# Designing a minibinder for an SGNH hydrolase-type esterase

A tryptophan, with its broad ring and hydrogen-bonding NH, sits on a helix at the site considered here. It belongs to the target, an SGNH hydrolase-type esterase domain-containing protein from the Terrabacteria group.

Target sequence: MRETMKYNPCYYQLREGQLERMMTIVKQTKTALLGGVVFFGDSITEMYDLEKYFPQIKPIYNCGIGGATSNELLWMVDEAVIKYQPKIVVMMIGINDLGNTVMLSPKDIAVNVKNIIDLIRGNCPDTQIILMSTLPCIETLKDYHHVPGIRCNDLVEMIYQQYQEVIYDSKTILLWTFDDFVDENKEAKVKYYQDGLHLNEEGYKCLTQILTPVIEKYL

Starting minibinder, 89 residues: MKKRVISHDFLLEFYDLVKKLEKAAEKYKDDEELSDMLYFTARRVERGLLTAGQIEIISGPGDEEAEKAIREIRKELREIKKEMEEFVK

The two are predicted to dock like this:
Amino acid sequence: MRETMKYNPCYYQLREGQLERMMTIVKQTKTALLGGVVFFGDSITEMYDLEKYFPQIKPIYNCGIGGATSNELLWMVDEAVIKYQPKIVVMMIGINDLGNTVMLSPKDIAVNVKNIIDLIRGNCPDTQIILMSTLPCIETLKDYHHVPGIRCNDLVEMIYQQYQEVIYDSKTILLWTFDDFVDENKEAKVKYYQDGLHLNEEGYKCLTQILTPVIEKYL
Amino acid sequence: MKKRVISHDFLLEFYDLVKKLEKAAEKYKDDEELSDMLYFTARRVERGLLTAGQIEIISGPGDEEAEKAIREIRKELREIKKEMEEFVK
């Protein structure tokens, strides 16, 4: 049972911890090697230990920003992606947009992601983009992470459906990962999660098994 | 043709100032009044960065009032940087 679907007026999109993480990314860009693989997204991306899971891929950079919405990621796309001139960008976006600080619709989220892709393409014409579906959350875990806003797996699934409607970039692959993380009731498989939406080690192993052959195809 | 992106040069410069002010506050910790002023100033700069960033994130391009507000915040931060020069060299 969901607790509430109201805005949290005390929360801003941009917070102190995010600013610190963003500055880490900006400093990383100053010394980064061009033409590698960049992971871009929110906390699920930030917590992805890329050296552990992709030791064969170099250079590889984590540009995930905890708590980030698609609006924040659009704001950061130059420093977090474009300045790396990556061969491949791996993106997953949207779960925080459904949170109670923003509560964007799946269509609004997909339009923001389209705008991110357009900026990447306009500045990195040859970059291969792998856009993952947004991963599901555990709807029944009552105490996960504040008031959940409008998070539910029907809306999470709709984000991907909206990607299919609005994204036409010829070097963007839409990668459906949602089904690997849900049971028959569209509830997230608890075995992959440490809380209501963050992955544990088993979750990252599962995601890595899906991503590795796709990334390697375009290297 | 290259698509326009938002530059974060201002953010980088002034976040560096926040860190320099924090270091200065620790350096002068035996002078409580000076140390407190430097720490408070670091928080003022950081809050200015967060506010300007938030406005830019939610308003999008072409919002004249948002652009004016951001310019006013950035002007204030530049004045603070000038005032703090002697402590952060």
């Amino acid at each position: 049972m969901r607790e509430t679907m109201k805005y949290n007026p005390c929360y801003y999109q941009l917070r102190e911890g995010q600013l610190e993480r963003m500055m880490t990314i900006v400093k990383q860009t100053k010394t980064a090697l061009l033409g590698g693989v960049v992971f871009f997204g929110d906390s699920i991306t930030e917590m992805y230990d890329l050296e552990k899971y992709f030791p064969q891929i170099k250079p590889i950079y984590n540009c995930g920003i905890g708590g980030a919405t698609s609006n924040e990621l659009l704001w950061m796309v130059d420093e977090a992606v474009i300045k790396y001139q990556p061969k491949i960008v791996v993106m997953m976006i949207g779960i925080n947009d459904l949170g109670n600080t923003v509560m964007l619709s799946p269509k609004d989220i997909a339009v923001n992601v389209k705008n991110i892709i357009d900026l990447i393409r306009g500045n990195c014409p040859d970059t291969q983009i792998i856009l993952m579906s947004t991963l599901p959350c555990i709807e029944t875990l009552k105490d996960y992470h504040h008031v959940p806003g409008i998070r539910c797996n029907d809306l999470v699934e709709m984000i991907y459906q909206q990607y299919q409607e609005v994204i036409y970039d010829s070097k963007t692959i839409l990668l459906w990962t949602f089904d690997d993380f849900v049971d028959e009731n569209k509830e997230a498989k608890v075995k992959y999660y440490q809380d209501g939406l963050h992955l544990n080690e088993e979750g990252y192993k599962c995601l890595t098994q899906i991503l590795t052959p796709v990334i390697e195809k375009y290297l | 043709m290259k698509k326009r992106v938002i530059s974060h040069d201002f953010l980088l410069e002034f976040y560096d100032l926040v860190k320099k002010l924090e270091k200065a506050a620790e350096k002068y910790k035996d002078d409580e009044e000076l140390s407190d002023m430097l720490y408070f100033t670091a928080r003022r700069v950081e809050r200015g960065l967060l506010t300007a960033g938030q406005i830019e994130i939610i308003s999008g391009p072409g919002d004249e009032e948002a652009e004016k507000a951001i310019r006013e915040i950035r002007k204030e931060l530049r004045e603070i940087k000038k005032e703090m020069e002697e402590f952060v060299k």

All structures, and all gains, losses and ties in binding, are computed rather than measured.

The binder approaches this tryptophan, Trp75, with its N-terminal loop and two helices. Helix 1 also lies along target Leu19, Met23 and Val26, while helix 2 meets the target loop from Tyr12 to Arg15. Each variant makes two substitutions in the current lead, initially the starting design.

1. What happens with K3R and L50V? Binder loop residue Lys3 touches target Leu119, Gly122 and Asn123, and Leu50 in helix 2 rests against target Leu14, Arg15, Glu16 and Leu19. The pair is predicted to weaken binding and is dropped. The binder shifts, Arg3 finds no lasting partner, and Val50 only grazes target Leu14 and Leu19. Valine may be too short for this patch.

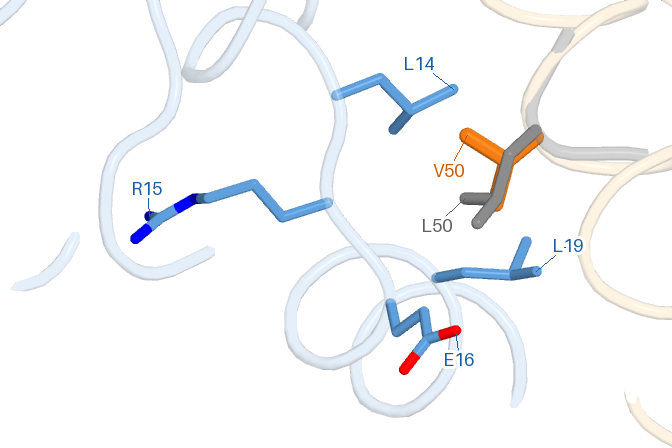
L50V beside target Leu14, Arg15, Glu16 and Leu19, with the old side chain gray, the new one orange and target residues blue. These views use one predicted model apiece and draw its polar contacts as dashes; the description keeps to bonds found in a majority of the models.

2. How do V5F and L50E fare? Binder Val5, in the loop, touches target Asp78, and Leu50 covers the patch just described. This variant is predicted to bind far worse and is discarded. The binder moves, leaving Phe5 without steady contact and Glu50 touching only target Leu14. A carboxylate probably suits neither the target's leucines nor its acidic Glu16.

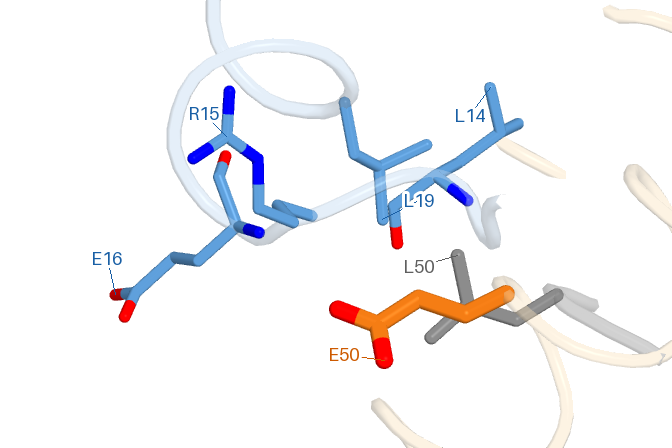
L50E with target Leu14, Arg15, Glu16 and Leu19.

3. What do K2R and I58Y do? Binder loop residue Lys2 touches target Asn123, while Ile58 in helix 2 has no steady partner. Together they are predicted to boost binding, and the variant becomes the current lead. Tyr58 hydrogen-bonds to target Thr69 and Glu72 and lies against Asn71 and Val102, whereas Arg2 makes only glancing contacts. The binder shifts, forming salt bridges from Arg4 to target Asp78 and from Asp9 to target Lys30. Tyrosine's reach and hydroxyl plausibly help, though its share is not isolated.

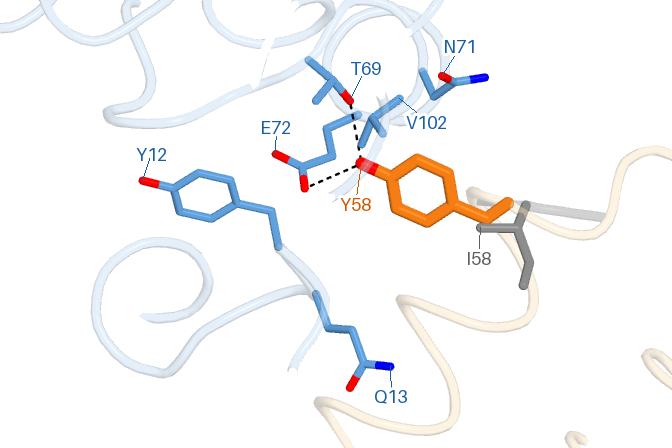
I58Y with target Thr69, Asn71, Glu72 and Val102.

4. What follows from L50F and E56R? In binder helix 2, Leu50 sits against target Leu14 and Leu19, and Glu56 hydrogen-bonds to target Trp75. The substitutions are predicted to diminish binding greatly, so the current lead stays. No reliable placement emerges to show why. Phenylalanine may be too bulky, and arginine's side chain cannot accept a hydrogen bond as glutamate's does.

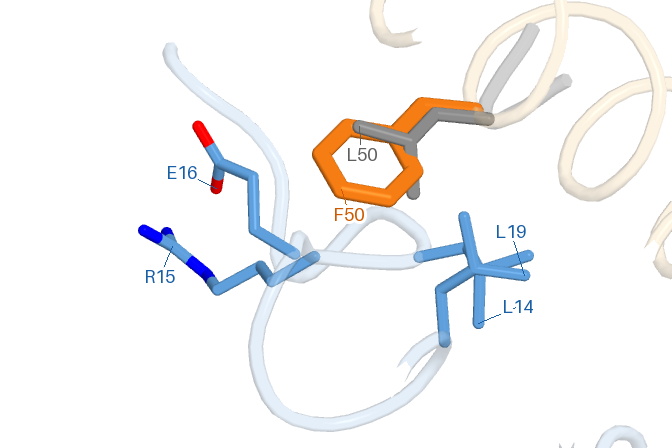
L50F laid onto the earlier design's pose, with target Leu14, Arg15, Glu16 and Leu19.

5. What about Y15F and I57A? Binder Tyr15, in helix 1, lies on target Leu19, Glu20 and Met23, and Ile57, in helix 2, meets target Asn71, Glu72 and Trp75. Binding is predicted to weaken sharply, and neither is kept. The modelled complex is too uncertain to read. Alanine probably leaves a gap beside the tryptophan, but losing the tyrosine hydroxyl could also matter.

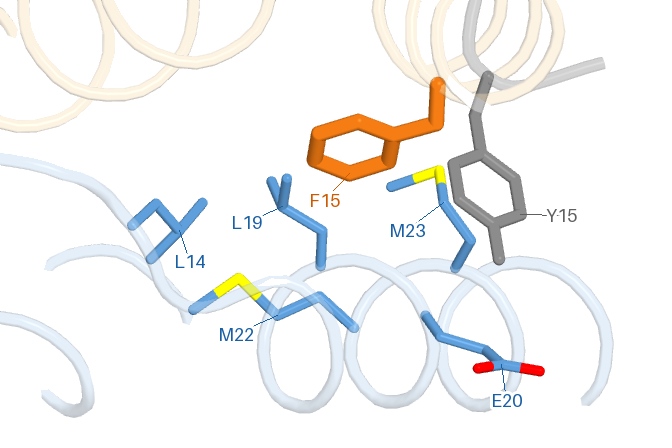
Y15F with target Leu14, Leu19, Glu20, Met22 and Met23.

6. How does the binder respond to R2Y and I57L? Its Arg2 brushes target Asn71, Leu74, Trp75 and Leu119, and its Ile57 sits beside Trp75. The variant is predicted to bind worse and is set aside. Tyr2 rests on target Leu74 and Trp75, Leu57 trades target Asn71 for Leu14, and binder His8 loses its packing against Trp75. Leucine's different branching may fit less well here.

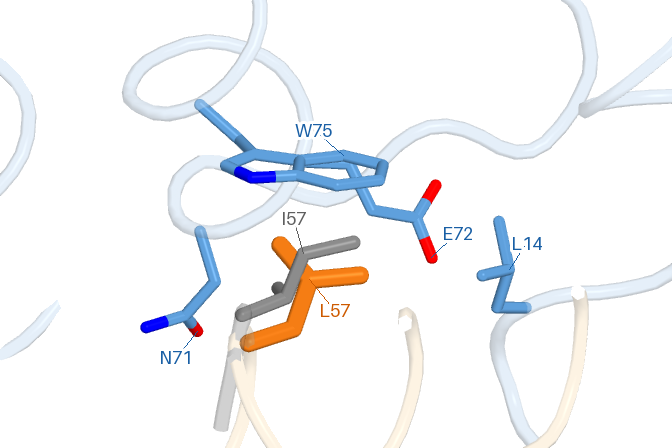
I57L with target Leu14, Asn71, Glu72 and Trp75.

7. What comes of R2M and Y58W? Binder Arg2 touches the target lightly, while Tyr58 hydrogen-bonds to target Thr69 and Glu72. Binding is predicted to stay about the same, and the current lead is retained. Met2 touches target Leu74. Trp58 lacks the hydrogen bonds but lies against target Tyr12, Asn71 and Val102, so added packing may offset the loss.

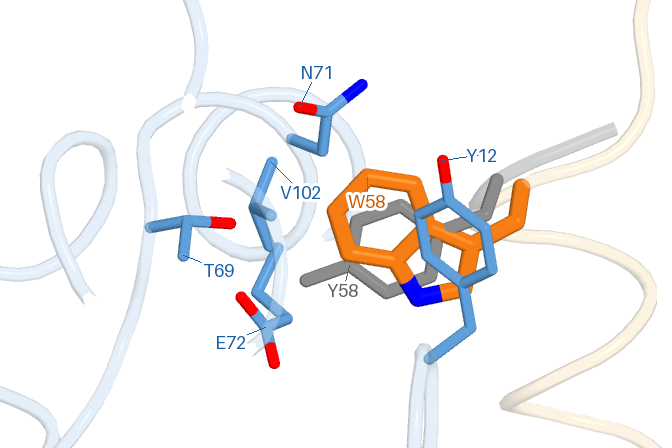
Y58W with target Tyr12, Thr69, Asn71, Glu72 and Val102.

8. What is the effect of L12H and E56D? Binder Leu12, in helix 1, contacts target Met23, Val26 and Lys27, and Glu56 hydrogen-bonds to target Trp75. The pair is predicted to diminish binding and is not adopted. Asp56 keeps that bond, but His12 loses target Lys27, as does binder Asp16, which had a salt bridge to it. Hydrogen bonds from binder His8 to target Trp75 and from Tyr58 to target Glu72 also go. Histidine may be too polar for this surface, or the shorter aspartate may pull the interface out of line.

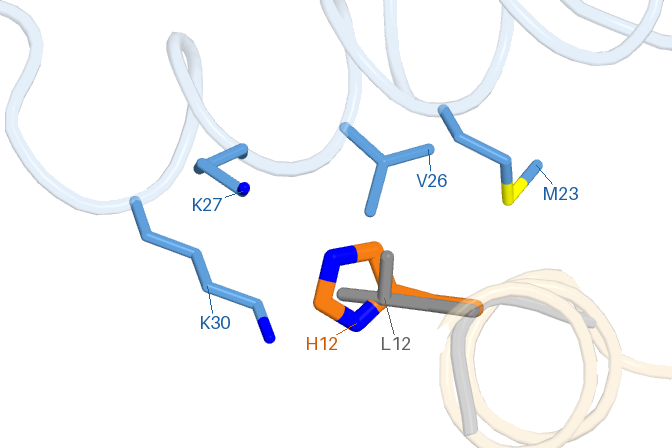
L12H with target Met23, Val26, Lys27 and Lys30.

9. Where do R4K and L11Y take the design? Binder loop residue Arg4 hydrogen-bonds to the backbone of target Trp75 and pairs with Asp78, while Leu11 in helix 1 touches target Met23 and Trp75. This variant is predicted to bind better and becomes the current lead. Tyr11 keeps the same partners, perhaps filling the space between them more fully. Lys4 merely brushes target Leu119, but binder Arg2, Lys3 and Val5 gain contacts, so the loop may contribute too.

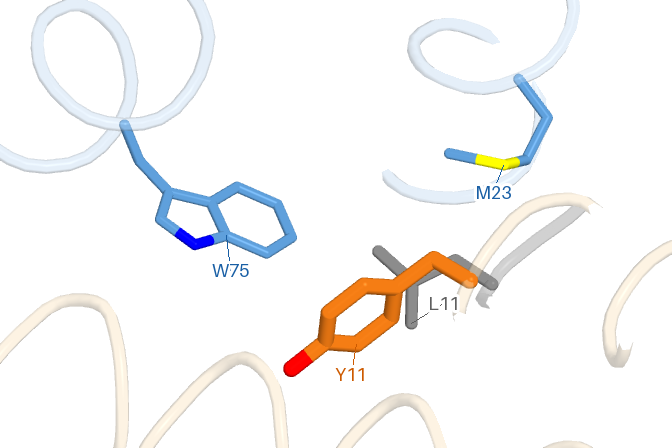
L11Y with target Met23 and Trp75.

10. What changes with H8A and E46T? Binder His8, in helix 1, hydrogen-bonds to the backbone of target Trp75 and touches Met76 and Glu79. In helix 2, binder Glu46 lies against the like-charged target Glu16. The substitutions are predicted to strengthen binding, and both enter the current lead. Ala8 fits against target Val26 and Glu79, and binder Ile6 gains a backbone-to-backbone hydrogen bond with Trp75. Thr46 still touches target Glu16. Room for the loop and reduced repulsion are both plausible reasons, although binder Glu22 now lies near that same glutamate.

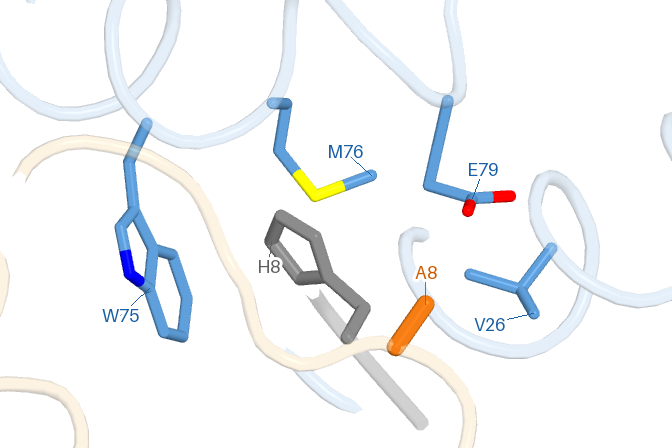
H8A with target Val26, Trp75, Met76 and Glu79.

11. How do K4R and I57T compare with the current lead? Binder Lys4 now grazes target Trp75, and Ile57 nestles among target Leu14, Asn71, Glu72 and Trp75. They are predicted to weaken binding and are dropped. Thr57 loses target Leu14, and Arg4 bonds to the Trp75 backbone while binder Ile6 lets go. Either the smaller, polar threonine or the rearranged loop could be responsible.

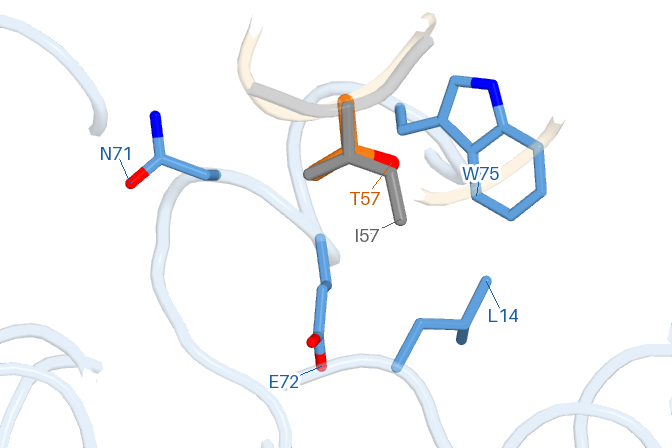
I57T with target Leu14, Asn71, Glu72 and Trp75.

12. What do L50D and I57F bring? Binder Leu50 and Ile57 both touch target Leu14, the former also reaching Leu19 and the latter Trp75. The variant is predicted to bind far worse and is discarded. It has no dependable docked arrangement, so contacts cannot explain the result. An acid near target Glu16 is probably unfavorable, and the ring may add crowding.

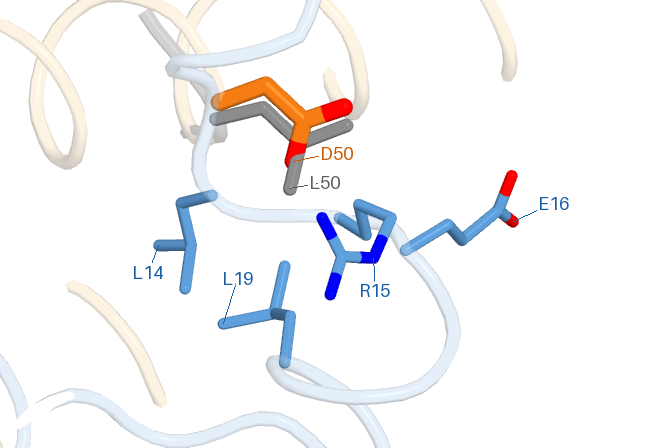
L50D laid onto the earlier design's pose, with target Leu14, Arg15, Glu16 and Leu19.

13. What results from K4R and Q54F? Binder Lys4 skims target Trp75, while Gln54 in helix 2 lies on target Tyr12 and Gln13 and hydrogen-bonds to the backbone of Gln13 and Leu14. Predicted binding is essentially unchanged, and the current lead stands. Arg4 makes only light contact. Phe54 keeps the packing without the hydrogen bonds, suggesting that a ring can make up for them.

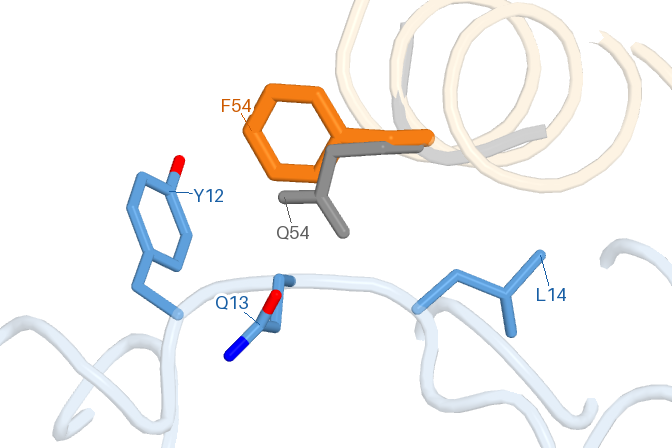
Q54F with target Tyr12, Gln13 and Leu14.

14. How does helix 1 take A8G and Y15L? Binder Ala8 touches target Val26 and Glu79, and Tyr15 spans target Leu19, Glu20 and Met23. The pair is predicted to diminish binding greatly and is left behind. The binder shifts, Gly8 makes only faint contact, Leu15 retains just target Met23, and binder Asp16 loses its salt bridge. Leucine probably covers too little surface, and glycine may loosen the helix.

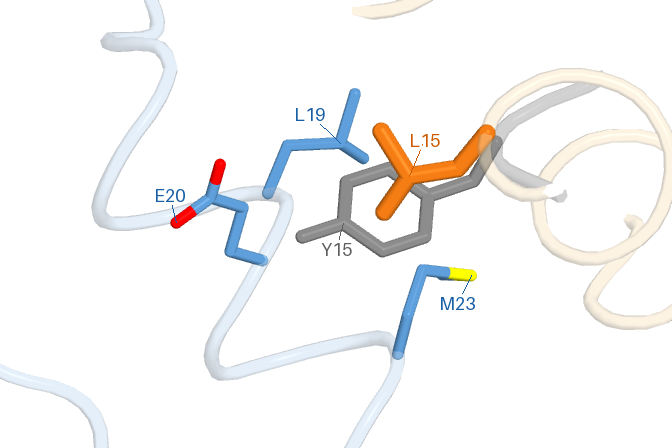
Y15L with target Leu19, Glu20 and Met23.

15. What happens with I6V and I57F? Binder loop residue Ile6 holds the backbone of target Trp75 and touches Met76, while Ile57 also flanks the tryptophan. This variant is predicted to bind worse and is not kept. Val6 hardly reaches Trp75, Phe57 trades target Asn71 for Met22, and binder Tyr58 leaves target Val102. The loop may lose its grip, and the larger ring may displace its neighbor.

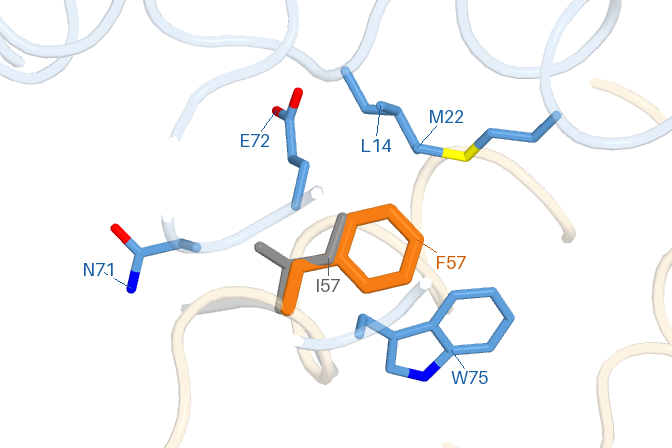
I57F with target Leu14, Met22, Asn71, Glu72 and Trp75.

16. What about A8R and E56Q? Binder Ala8 sits against target Val26 and Glu79, and Glu56 hydrogen-bonds to target Trp75. They are predicted to weaken binding severely, so the current lead remains. Arg8 bonds to the Trp75 backbone as binder Ile6 loses its hold, and Gln56 touches the tryptophan without a hydrogen bond. Arginine may crowd out the loop, and neutral glutamine is probably a poorer acceptor.

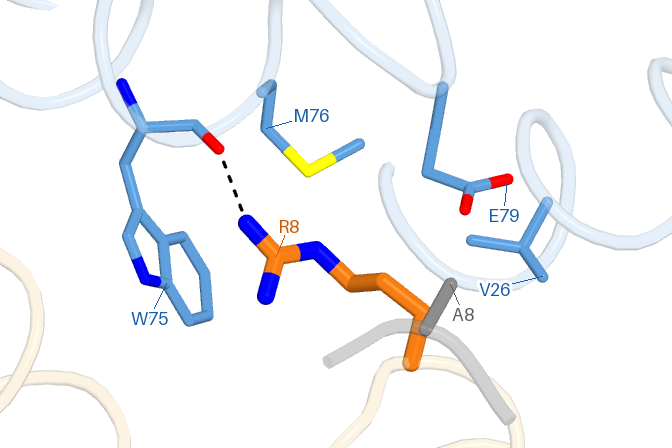
A8R with target Val26, Trp75, Met76 and Glu79.

17. How do Q54Y and I57K fare? Binder Gln54 bonds to the target loop's backbone, and Ile57 touches target Leu14, Asn71, Glu72 and Trp75. The variant is predicted to bind far worse and is dropped. Tyr54 touches only target Gln13. Lys57 forms a salt bridge with target Glu72 but loses its other partners, and binder Ile6 detaches from Trp75 and Met76. The charge pair seems a poor exchange for the lost packing and hydrogen bonds.

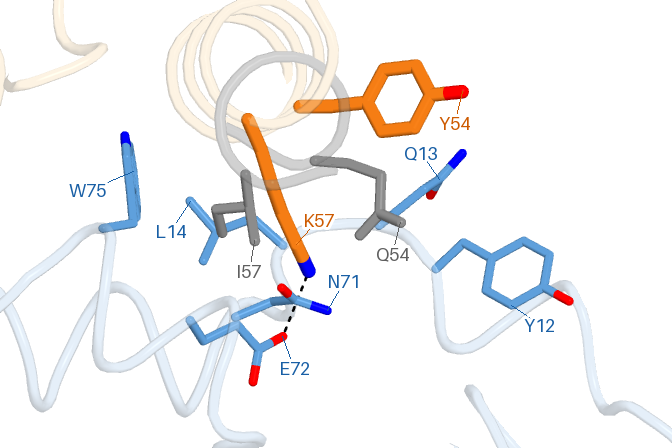
I57K and Q54Y with target Tyr12, Gln13, Leu14, Asn71, Glu72 and Trp75.

The best design overall is variant 10, which carries K2R, R4K, H8A, L11Y, E46T and I58Y and is predicted to bind far better than the starting design.

Its sequence: MRKKVISADFYLEFYDLVKKLEKAAEKYKDDEELSDMLYFTARRVTRGLLTAGQIEIYSGPGDEEAEKAIREIRKELREIKKEMEEFVK

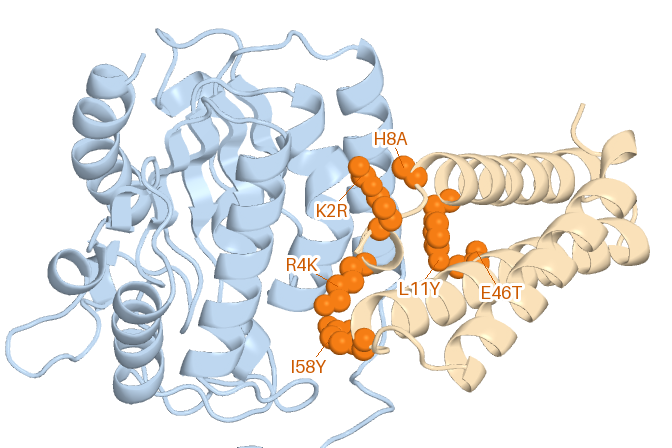
The whole final complex, with the target pale blue, the binder pale orange and side chains that differ from the start as orange spheres.

What does this target want from a binder? Because substitutions came in pairs, the preferences of single positions are inferences. The predictions favor surrounding target Trp75 with isoleucines at binder positions 6 and 57, tyrosine at 11 and a hydrogen-bonding glutamate at 56. Alanine at 8 appears to leave room for the loop to pair with the tryptophan's backbone.

Beyond the tryptophan, they favor binder Leu50 against target Leu14 and Leu19, and binder Leu12 and Tyr15 around target Met23, edged by salt bridges from binder Asp9 and Asp16 to target Lys30 and Lys27. Binder position 58 suits a large aromatic residue, 54 accepts glutamine or phenylalanine, and 46 does well with neutral threonine facing target Glu16.

The predictions disfavor replacing binder Leu50 or Ile57, since every variant that does so fares worse, whether the newcomer is smaller, larger or charged. They also caution against glycine or arginine at 8, histidine at 12, and giving up Ile6, Tyr15 or Glu56.